The starting design was a 122-residue nanobody directed at a PepSY domain-containing protein from Planococcus. No binding was measured, and every structure and outcome described here came from computational prediction.

Target sequence: MKRLSLLVLFLSPLLFGCMQEPQITESEAIAIIEELNTNSFGTAEVISIEYSWGRYELEWENEGNCEWGIDHVDGDDGSVKMKQASIC

Starting nanobody: QVQLVESGGGLVQAGGSLRLSCAASGLTGPIIIMGWFRQAPGKEREFVAAINIRGRTNYADSVKGRFTISRDNSKNTQYLQMNSLKPEDTAVYYCAAVAYDADDPVIRYDYWGQGTQVTVSS

Predicted complex (target, then binder):
Amino acid sequence: MKRLSLLVLFLSPLLFGCMQEPQITESEAIAIIEELNTNSFGTAEVISIEYSWGRYELEWENEGNCEWGIDHVDGDDGSVKMKQASIC
Amino acid sequence: QVQLVESGGGLVQAGGSLRLSCAASGLTGPIIIMGWFRQAPGKEREFVAAINIRGRTNYADSVKGRFTISRDNSKNTQYLQMNSLKPEDTAVYYCAAVAYDADDPVIRYDYWGQGTQVTVSS
């Protein structure tokens, strides 16, 4: 179901680039990935995020662990799939 | 049931050496990184040393050149060789490890041991 934001009547920036809003917001997807990849040895930070095809693709890094990767977060239920992980 | 078991703590005179060991058992997936934290009375727990799955090591500035972390070929046991010990190294030393879940590598588990006392007398 497409959710019409209240900004449709006022030409919000969301109307120019998106016709459908996911249940999981961008900030929620970031929080999910940062929490999943943070541990006692280091803190994870998301360095990029893109939404397409019903899911977010997030690049993240954990400098303390010398670790980085790409995860997908489903836009509706927030489930996570690892697409790439690297450790140096 | 995952367990981290420390050994090798004890009492030693300043300038002496100790070797701590930490063995992980019951793991469902590979260890990403493991290492040591310590906590002295009245102080916050602090990072000491770590070794990751690729063998990269990292040390707190206060222990560089005196402590060496290593692991065995199984990657489930790690060792901390502590040389030139000072009274300031007196603390409870905790083993910590992060491991992937066996079935879903998105999931990570952060494990802690119970701690082993190291006391360095002057």

Residues are numbered sequentially along each chain, not by an antibody scheme. The nanobody sat over a target loop carrying N39, S40 and F41, and surrounded the F41 ring with its own I33, F37, F47, A50, A96 and V98. Its CDR2 lay against the target's C-terminal I87 and C88, while CDR3 reached target N37, E67 and the stretch from V80 to M82. Each step edited the working design, meaning the best nanobody so far, and was judged against it.

Step 1 was V106→Y, at a CDR3 valine resting against target V80, K81 and M82. The prediction was that this weakened binding. Tyrosine kept V80 and M82 but lost K81, so the larger ring found no new partner and perhaps suited this patch less well than a compact side chain. The valine stayed.

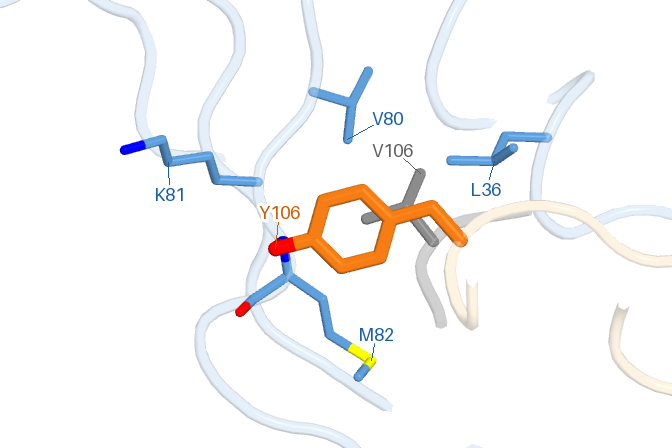
V106→Y beside target V80, K81 and M82, with the old side chain gray, the new one orange and target residues blue. Dashes in these pictures mark polar contacts in a single prediction; the text counts only contacts that most of the models share.

Step 2 combined I33→L/V98→W/R108→P. In CDR1, I33 touched target F41 and N65. In CDR3, V98 touched target N39 and F41, while R108 hydrogen-bonded to N37 and formed a salt bridge with E67. The set was a large predicted loss for binding and was dropped. L33 and W98 kept the same partners, but proline made no lasting contact, and CDR2 lost some of its hold on the target's tail. The missing salt bridge was a plausible cause, though these edits could not be separated.

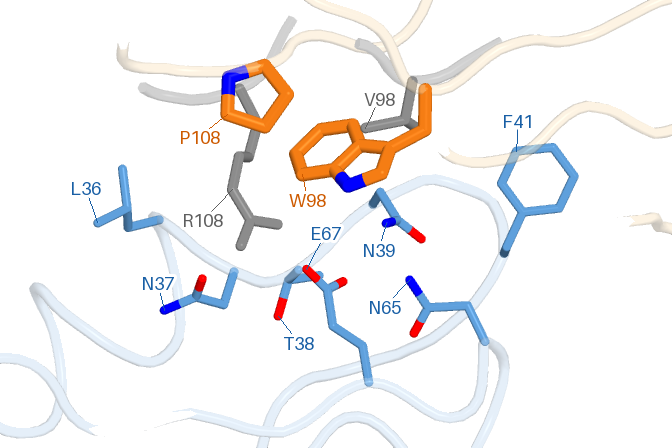
V98→W and R108→P near target N37, N39, F41 and E67.

Step 3 tried I33→M/N52→K/R56→K. Alongside I33's contacts with target F41 and N65, CDR2's N52 hydrogen-bonded to the backbone of target C88, and R56 lay against C66 and C88. The edits made the modelled nanobody much less sticky and were not kept. Methionine preserved its contacts, but K52 traded the hydrogen bond for contact with target N65 and C66, and K56 reached only C88. The grip on the target's tail had probably loosened.

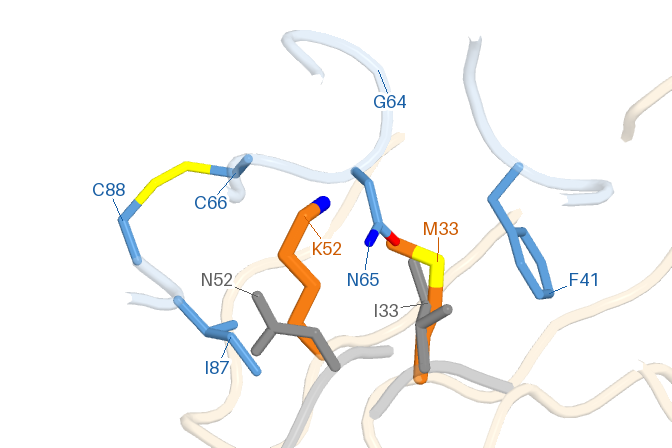
N52→K and I33→M near target F41, N65, C66 and C88.

Step 4 made A50→V/R56→I/A96→F. Both alanines, in CDR2 and CDR3, touched target F41, and R56 lay along C66 and C88. Predicted affinity turned out far lower, and the set was discarded. The nanobody could no longer be placed reliably. Enlarging both alanines may have filled the space that F41 needed, although the arginine edit could also have contributed.

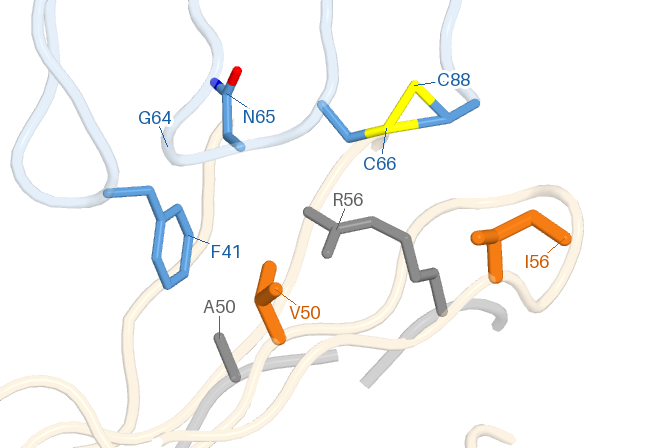
R56→I and A50→V near target F41, C66 and C88.

Step 5 changed CDR3 with V98→I/Y100→R/P105→I. V98 touched target N39 and F41, Y100 grazed E67, A85 and I87, and P105 rested on M82. Binding was expected to be about unchanged, so the working design stood. Both isoleucines kept their predecessors' partners, and R100 only brushed target E67, M82 and A85. Modest hydrophobic swaps seemed tolerable here, but placing arginine near a glutamate did not produce a salt bridge.

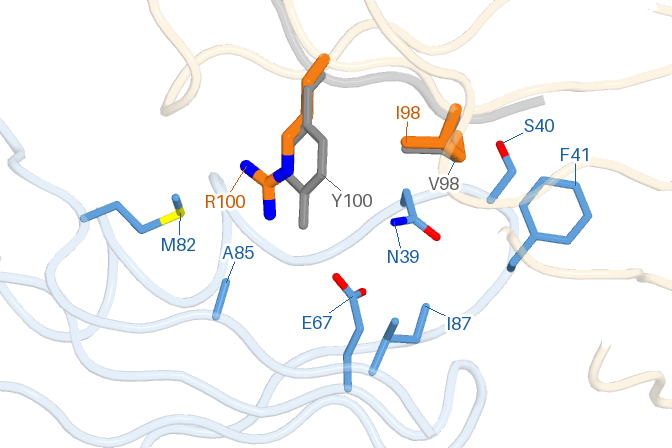
V98→I and Y100→R near target N39, F41, E67 and M82.

Step 6 was G35→E/V98→E/R108→L. G35, at the end of CDR1, just reached target F41. V98 lay against N39 and F41, and R108 engaged N37 and E67. The computed result was a heavy loss for binding, and nothing was carried forward. No credible complex emerged. The edits put negative charges beside a nonpolar ring and removed E67's positive partner, and either could have been costly.

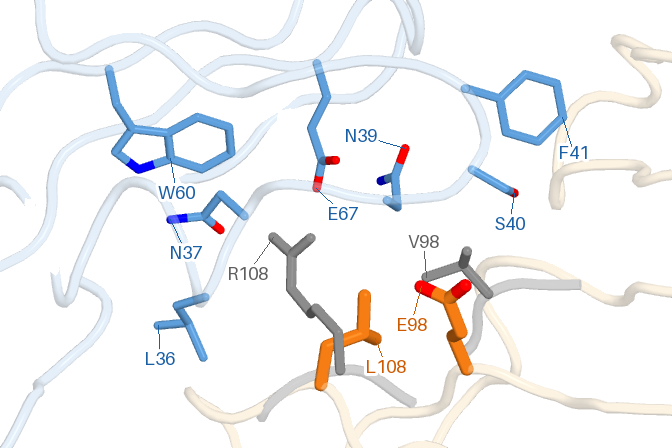
R108→L and V98→E near target N37, N39, F41 and E67.

Step 7 made G35→R alone, at the glycine that skimmed target F41. It rendered the nanobody far less sticky in the prediction and was rejected. Again the binding arrangement was uncertain. With glutamate and arginine both faring badly here, a likely reading was that the position had no room for a long, charged side chain. A residue with little contact can matter for the space it leaves.

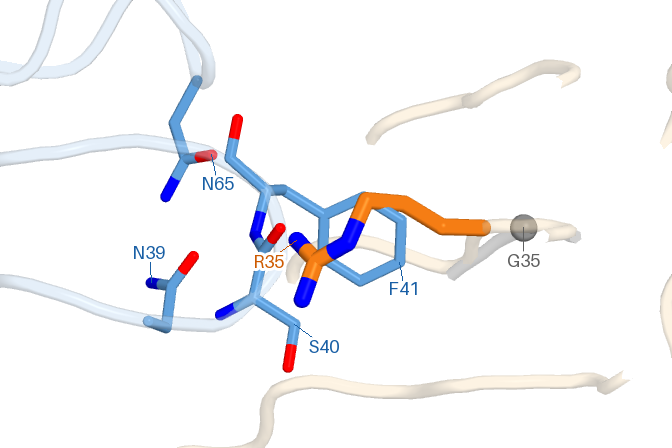
G35→R laid onto the earlier design's pose, near target N39, S40, F41 and N65.

Step 8 combined I32→N/I53→L/D110→E. CDR1's I32 grazed target E67 and I87, and CDR2's I53 rested on I87. CDR3's D110 touched target N39 and hydrogen-bonded to S40, including its backbone. Predicted affinity came out higher, and this became the working design. N32 hydrogen-bonded to target N65 and E67, E110 kept the bonds to S40, and L53 only brushed I87. Elsewhere, binder N52 and N58 gained bonds to the backbone of target N65 and G64, while F47 left F41 and W112 lost its bond to S40. An amide plausibly suited the polar surface near position 32 better than isoleucine, but this step could not apportion credit.

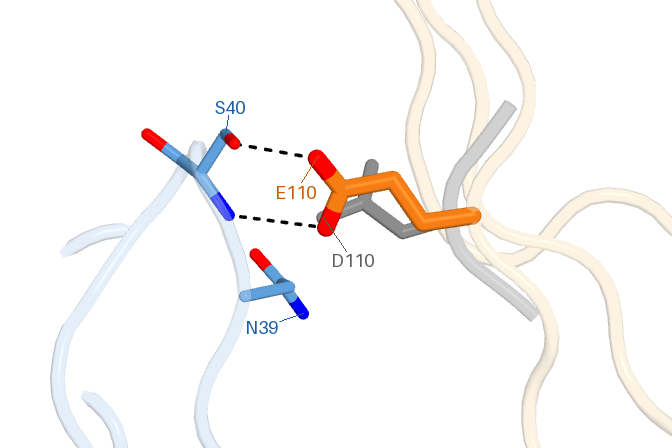
D110→E beside target N39 and S40.

Step 9 was R108→V, at the arginine whose remaining contact was the salt bridge with target E67. The expectation was that this weakened binding severely, so arginine stayed. The variant had no dependable placement on the target. Valine has neither the reach nor the charge to pair with a glutamate, and this lone edit was the clearest evidence that the arginine helped anchor the complex.

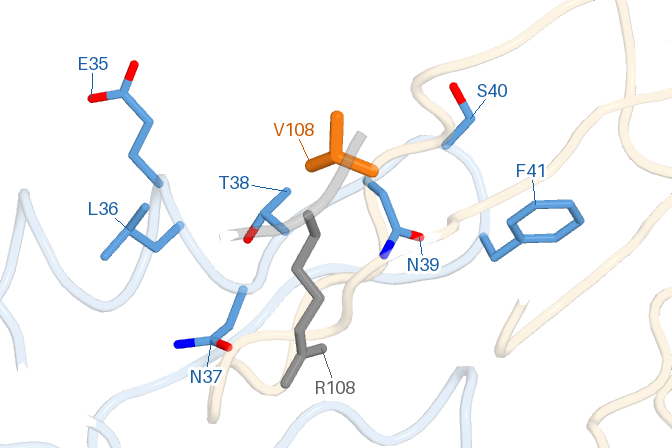
R108→V laid onto the earlier design's pose, near target L36, N37 and N39.

Step 10 tried N32→Q/A97→M/R108→Y. N32 hydrogen-bonded to target N65 and E67, CDR3's A97 skimmed F41, and R108 paired with E67. This was a loss for predicted binding and was set aside. Q32 kept only the bond to E67, M97 made no steady contact, and Y108 merely brushed target L36 and N37. The salt bridge was gone, yet the drop was smaller than with valine at 108, a difference the contacts did not clearly explain.

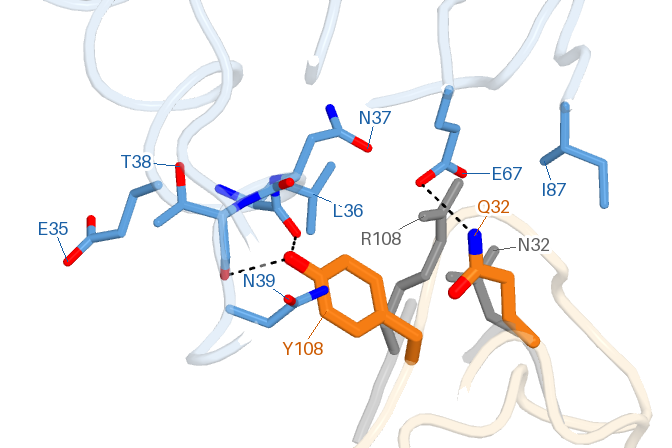
R108→Y and N32→Q near target L36, N37, E67 and I87.

Step 11 made L53→R/V98→Q/R108→M. L53 lightly touched target I87, V98 lay against N39 and F41, and R108 held E67. The computed nanobody was much less sticky, and the edits were dropped. R53 settled against I87 and Q98 hydrogen-bonded to N39, but both Q98 and binder A96 lost F41, and M108 only grazed target L36 and N37. The new contacts apparently could not repay the lost ring packing and charge pair.

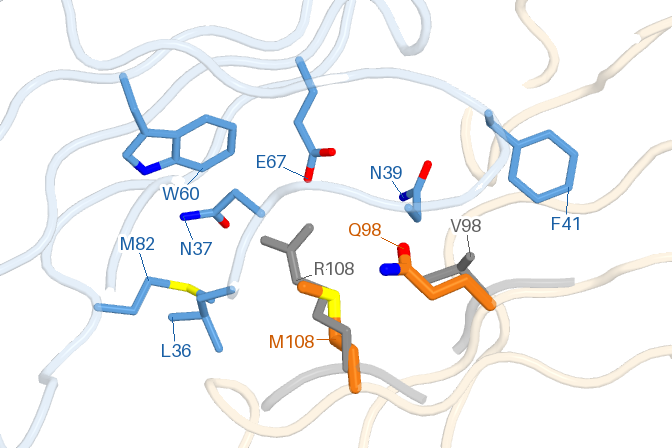
V98→Q and R108→M near target N37, N39, F41 and E67.

Step 12 was L53→M, at the CDR2 leucine that only just reached target I87. Modelled affinity turned out higher, and M53 joined the working design. Methionine rested properly against I87, with no other contact changes. Its unbranched, flexible side chain probably fitted this hydrophobic partner more closely than leucine could.

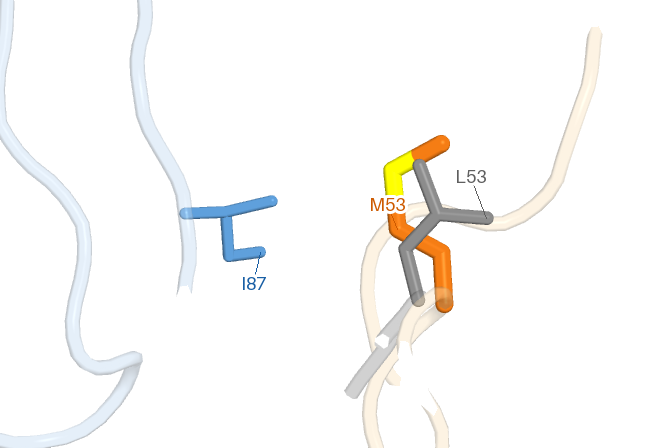
L53→M beside target I87.

Step 13 made E110→D, restoring the original residue where glutamate touched target S40 and hydrogen-bonded to it and its backbone. The prediction was weaker binding, so glutamate stayed. Aspartate kept the hydrogen bonds but leaned against target N39 instead of S40. With the charge unchanged, glutamate's extra methylene may have allowed a better fit. This also suggested that D110→E had contributed to the gain in step 8.

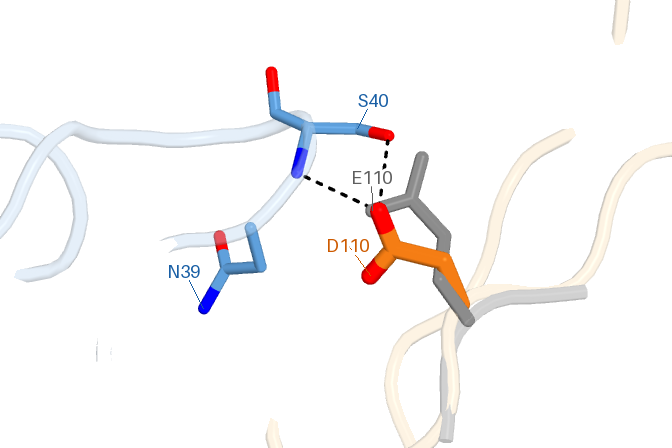
E110→D beside target N39 and S40.

Step 14 was I33→Q, at the CDR1 isoleucine lying against target F41 and N65. It was a large loss for computed binding and was not adopted. Glutamine found no stable partner and the nanobody shifted on the target. Binder N32 lost its bond to E67, N52 left I87, and R56 left C66. Isoleucine's nonpolar contact with F41 had probably been holding those neighbours in register.

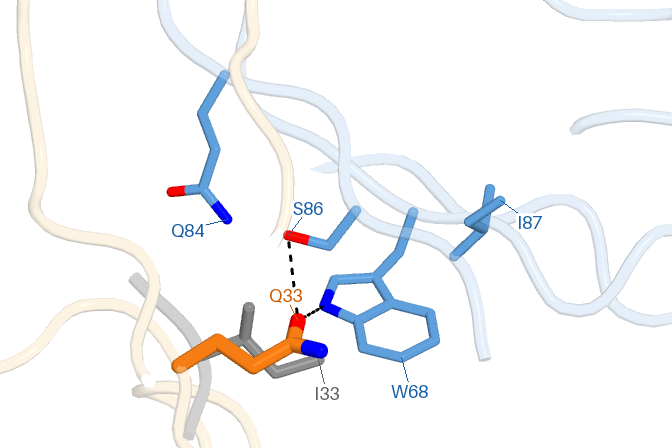
I33→Q with the old binder laid onto the new pose, near target W68, Q84, S86 and I87.

Step 15 combined I33→D/A50→D/R54→F. I33 touched target F41 and N65, and A50 also met F41. CDR2's R54 lay along target I87 and C88 and hydrogen-bonded to the I87 backbone. The set left the nanobody far less sticky by prediction and was discarded. No trustworthy arrangement was found. Burying carboxylates against F41 would be expensive, since they must shed water without gaining a partner, but the R54 edit may have hurt too.

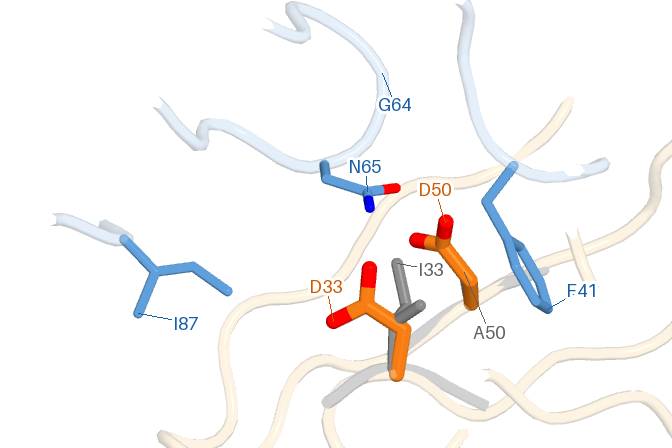
I33→D and A50→D laid onto the earlier design's pose, near target F41, N65 and I87.

Step 16 tried M34→F/N52→H/R108→E. CDR1's M34 grazed target F41, N52 touched I87 and bonded to the C88 backbone, and R108 paired with E67. Expected affinity fell steeply, and the working design stood. The complex was too uncertain to show contacts. Glutamate at 108 would likely repel target E67, which left little to conclude about the other edits.

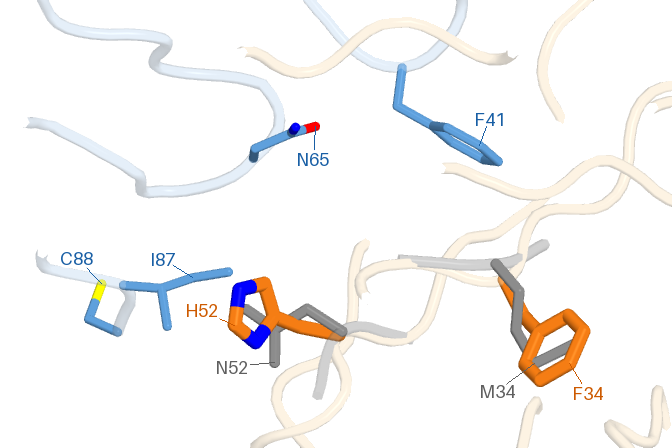
N52→H and M34→F laid onto the earlier design's pose, near target F41, I87 and C88.

Step 17 made I33→R/R56→K/R108→G. The old residues contacted target F41 and N65, C66 and C88, and E67, respectively. Binding was predicted to weaken greatly, and the set was rejected. The nanobody had no convincing position on the target. Lone edits at 33 and 108 had already been very costly, so the mild lysine swap could not be judged here.

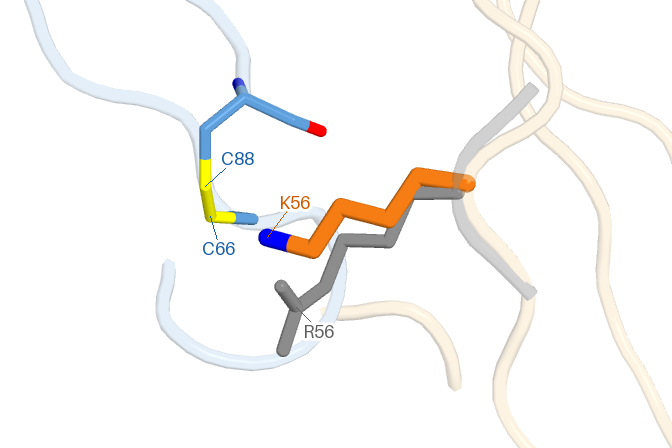
R56→K laid onto the earlier design's pose, near target C66 and C88.

Step 18 was Y100→G, at a CDR3 tyrosine that by now only skimmed target E67. It was a major predicted loss for binding, so tyrosine stayed. No reliable complex formed, which so slight a contact did not explain. Arginine had been tolerated here among the edits of step 5, so the loop may have needed a substantial side chain to hold its shape, with glycine leaving it too flexible.

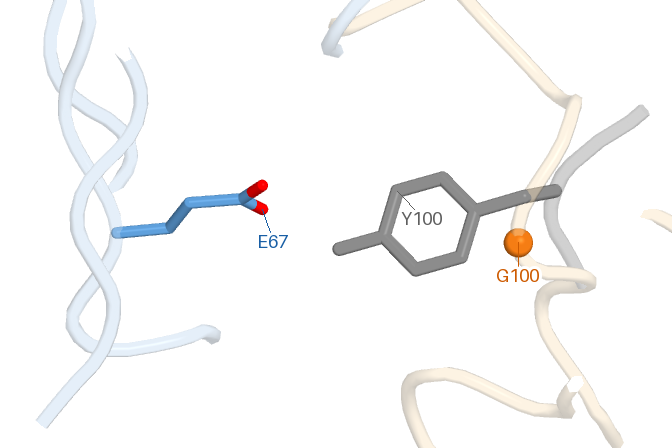
Y100→G laid onto the earlier design's pose, near target E67.

Step 19 was N52→Q, at the CDR2 asparagine that touched target I87 and hydrogen-bonded to the C88 backbone. It made the modelled nanobody much less sticky and was not kept. Q52 instead bonded to the backbone of target N65 and touched C66, while binder Y100 gained a bond to E67. Lysine had strayed toward the same N65 and C66 in step 3, suggesting that asparagine's shorter reach was what suited the target's tail.

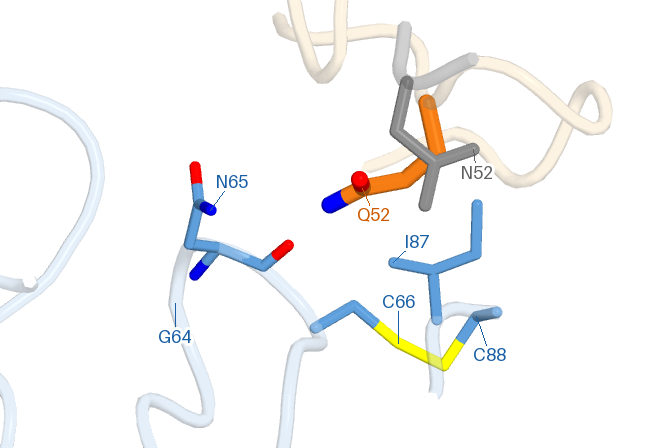
N52→Q near target N65, C66, I87 and C88.

The best design overall came from step 12 and differed from the start by I32→N/I53→M/D110→E. It was predicted to bind better than the starting nanobody, and its interface was modelled with confidence.

Final nanobody: QVQLVESGGGLVQAGGSLRLSCAASGLTGPINIMGWFRQAPGKEREFVAAINMRGRTNYADSVKGRFTISRDNSKNTQYLQMNSLKPEDTAVYYCAAVAYDADDPVIRYEYWGQGTQVTVSS

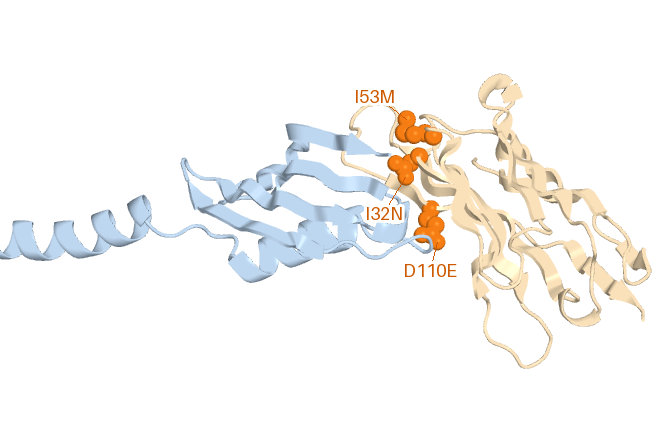
The whole final complex, with the target pale blue, the binder pale orange and the side chains that differ from the start as orange spheres.

For this target, the predictions favored a roomy, nonpolar pocket around its F41. On the binder, that meant isoleucine at 33, the framework F37, a modest hydrophobic residue at 98, and small residues at 35, 50 and 96, though the alanines were only ever changed alongside other edits. Target E67 was best served by a salt bridge from R108, with a hydrogen bond from N32 beside it, and target S40 by glutamate rather than aspartate at 110. At the target's tail, the favored arrangement had binder N52 bonding to the C88 backbone and M53 against I87, with R54 and R56 alongside. A compact V106 suited target V80 and M82.

The predictions argued against putting charge, polar groups or much extra bulk into the F41 pocket, and against replacing R108, lengthening N52 or stripping Y100 down to glycine.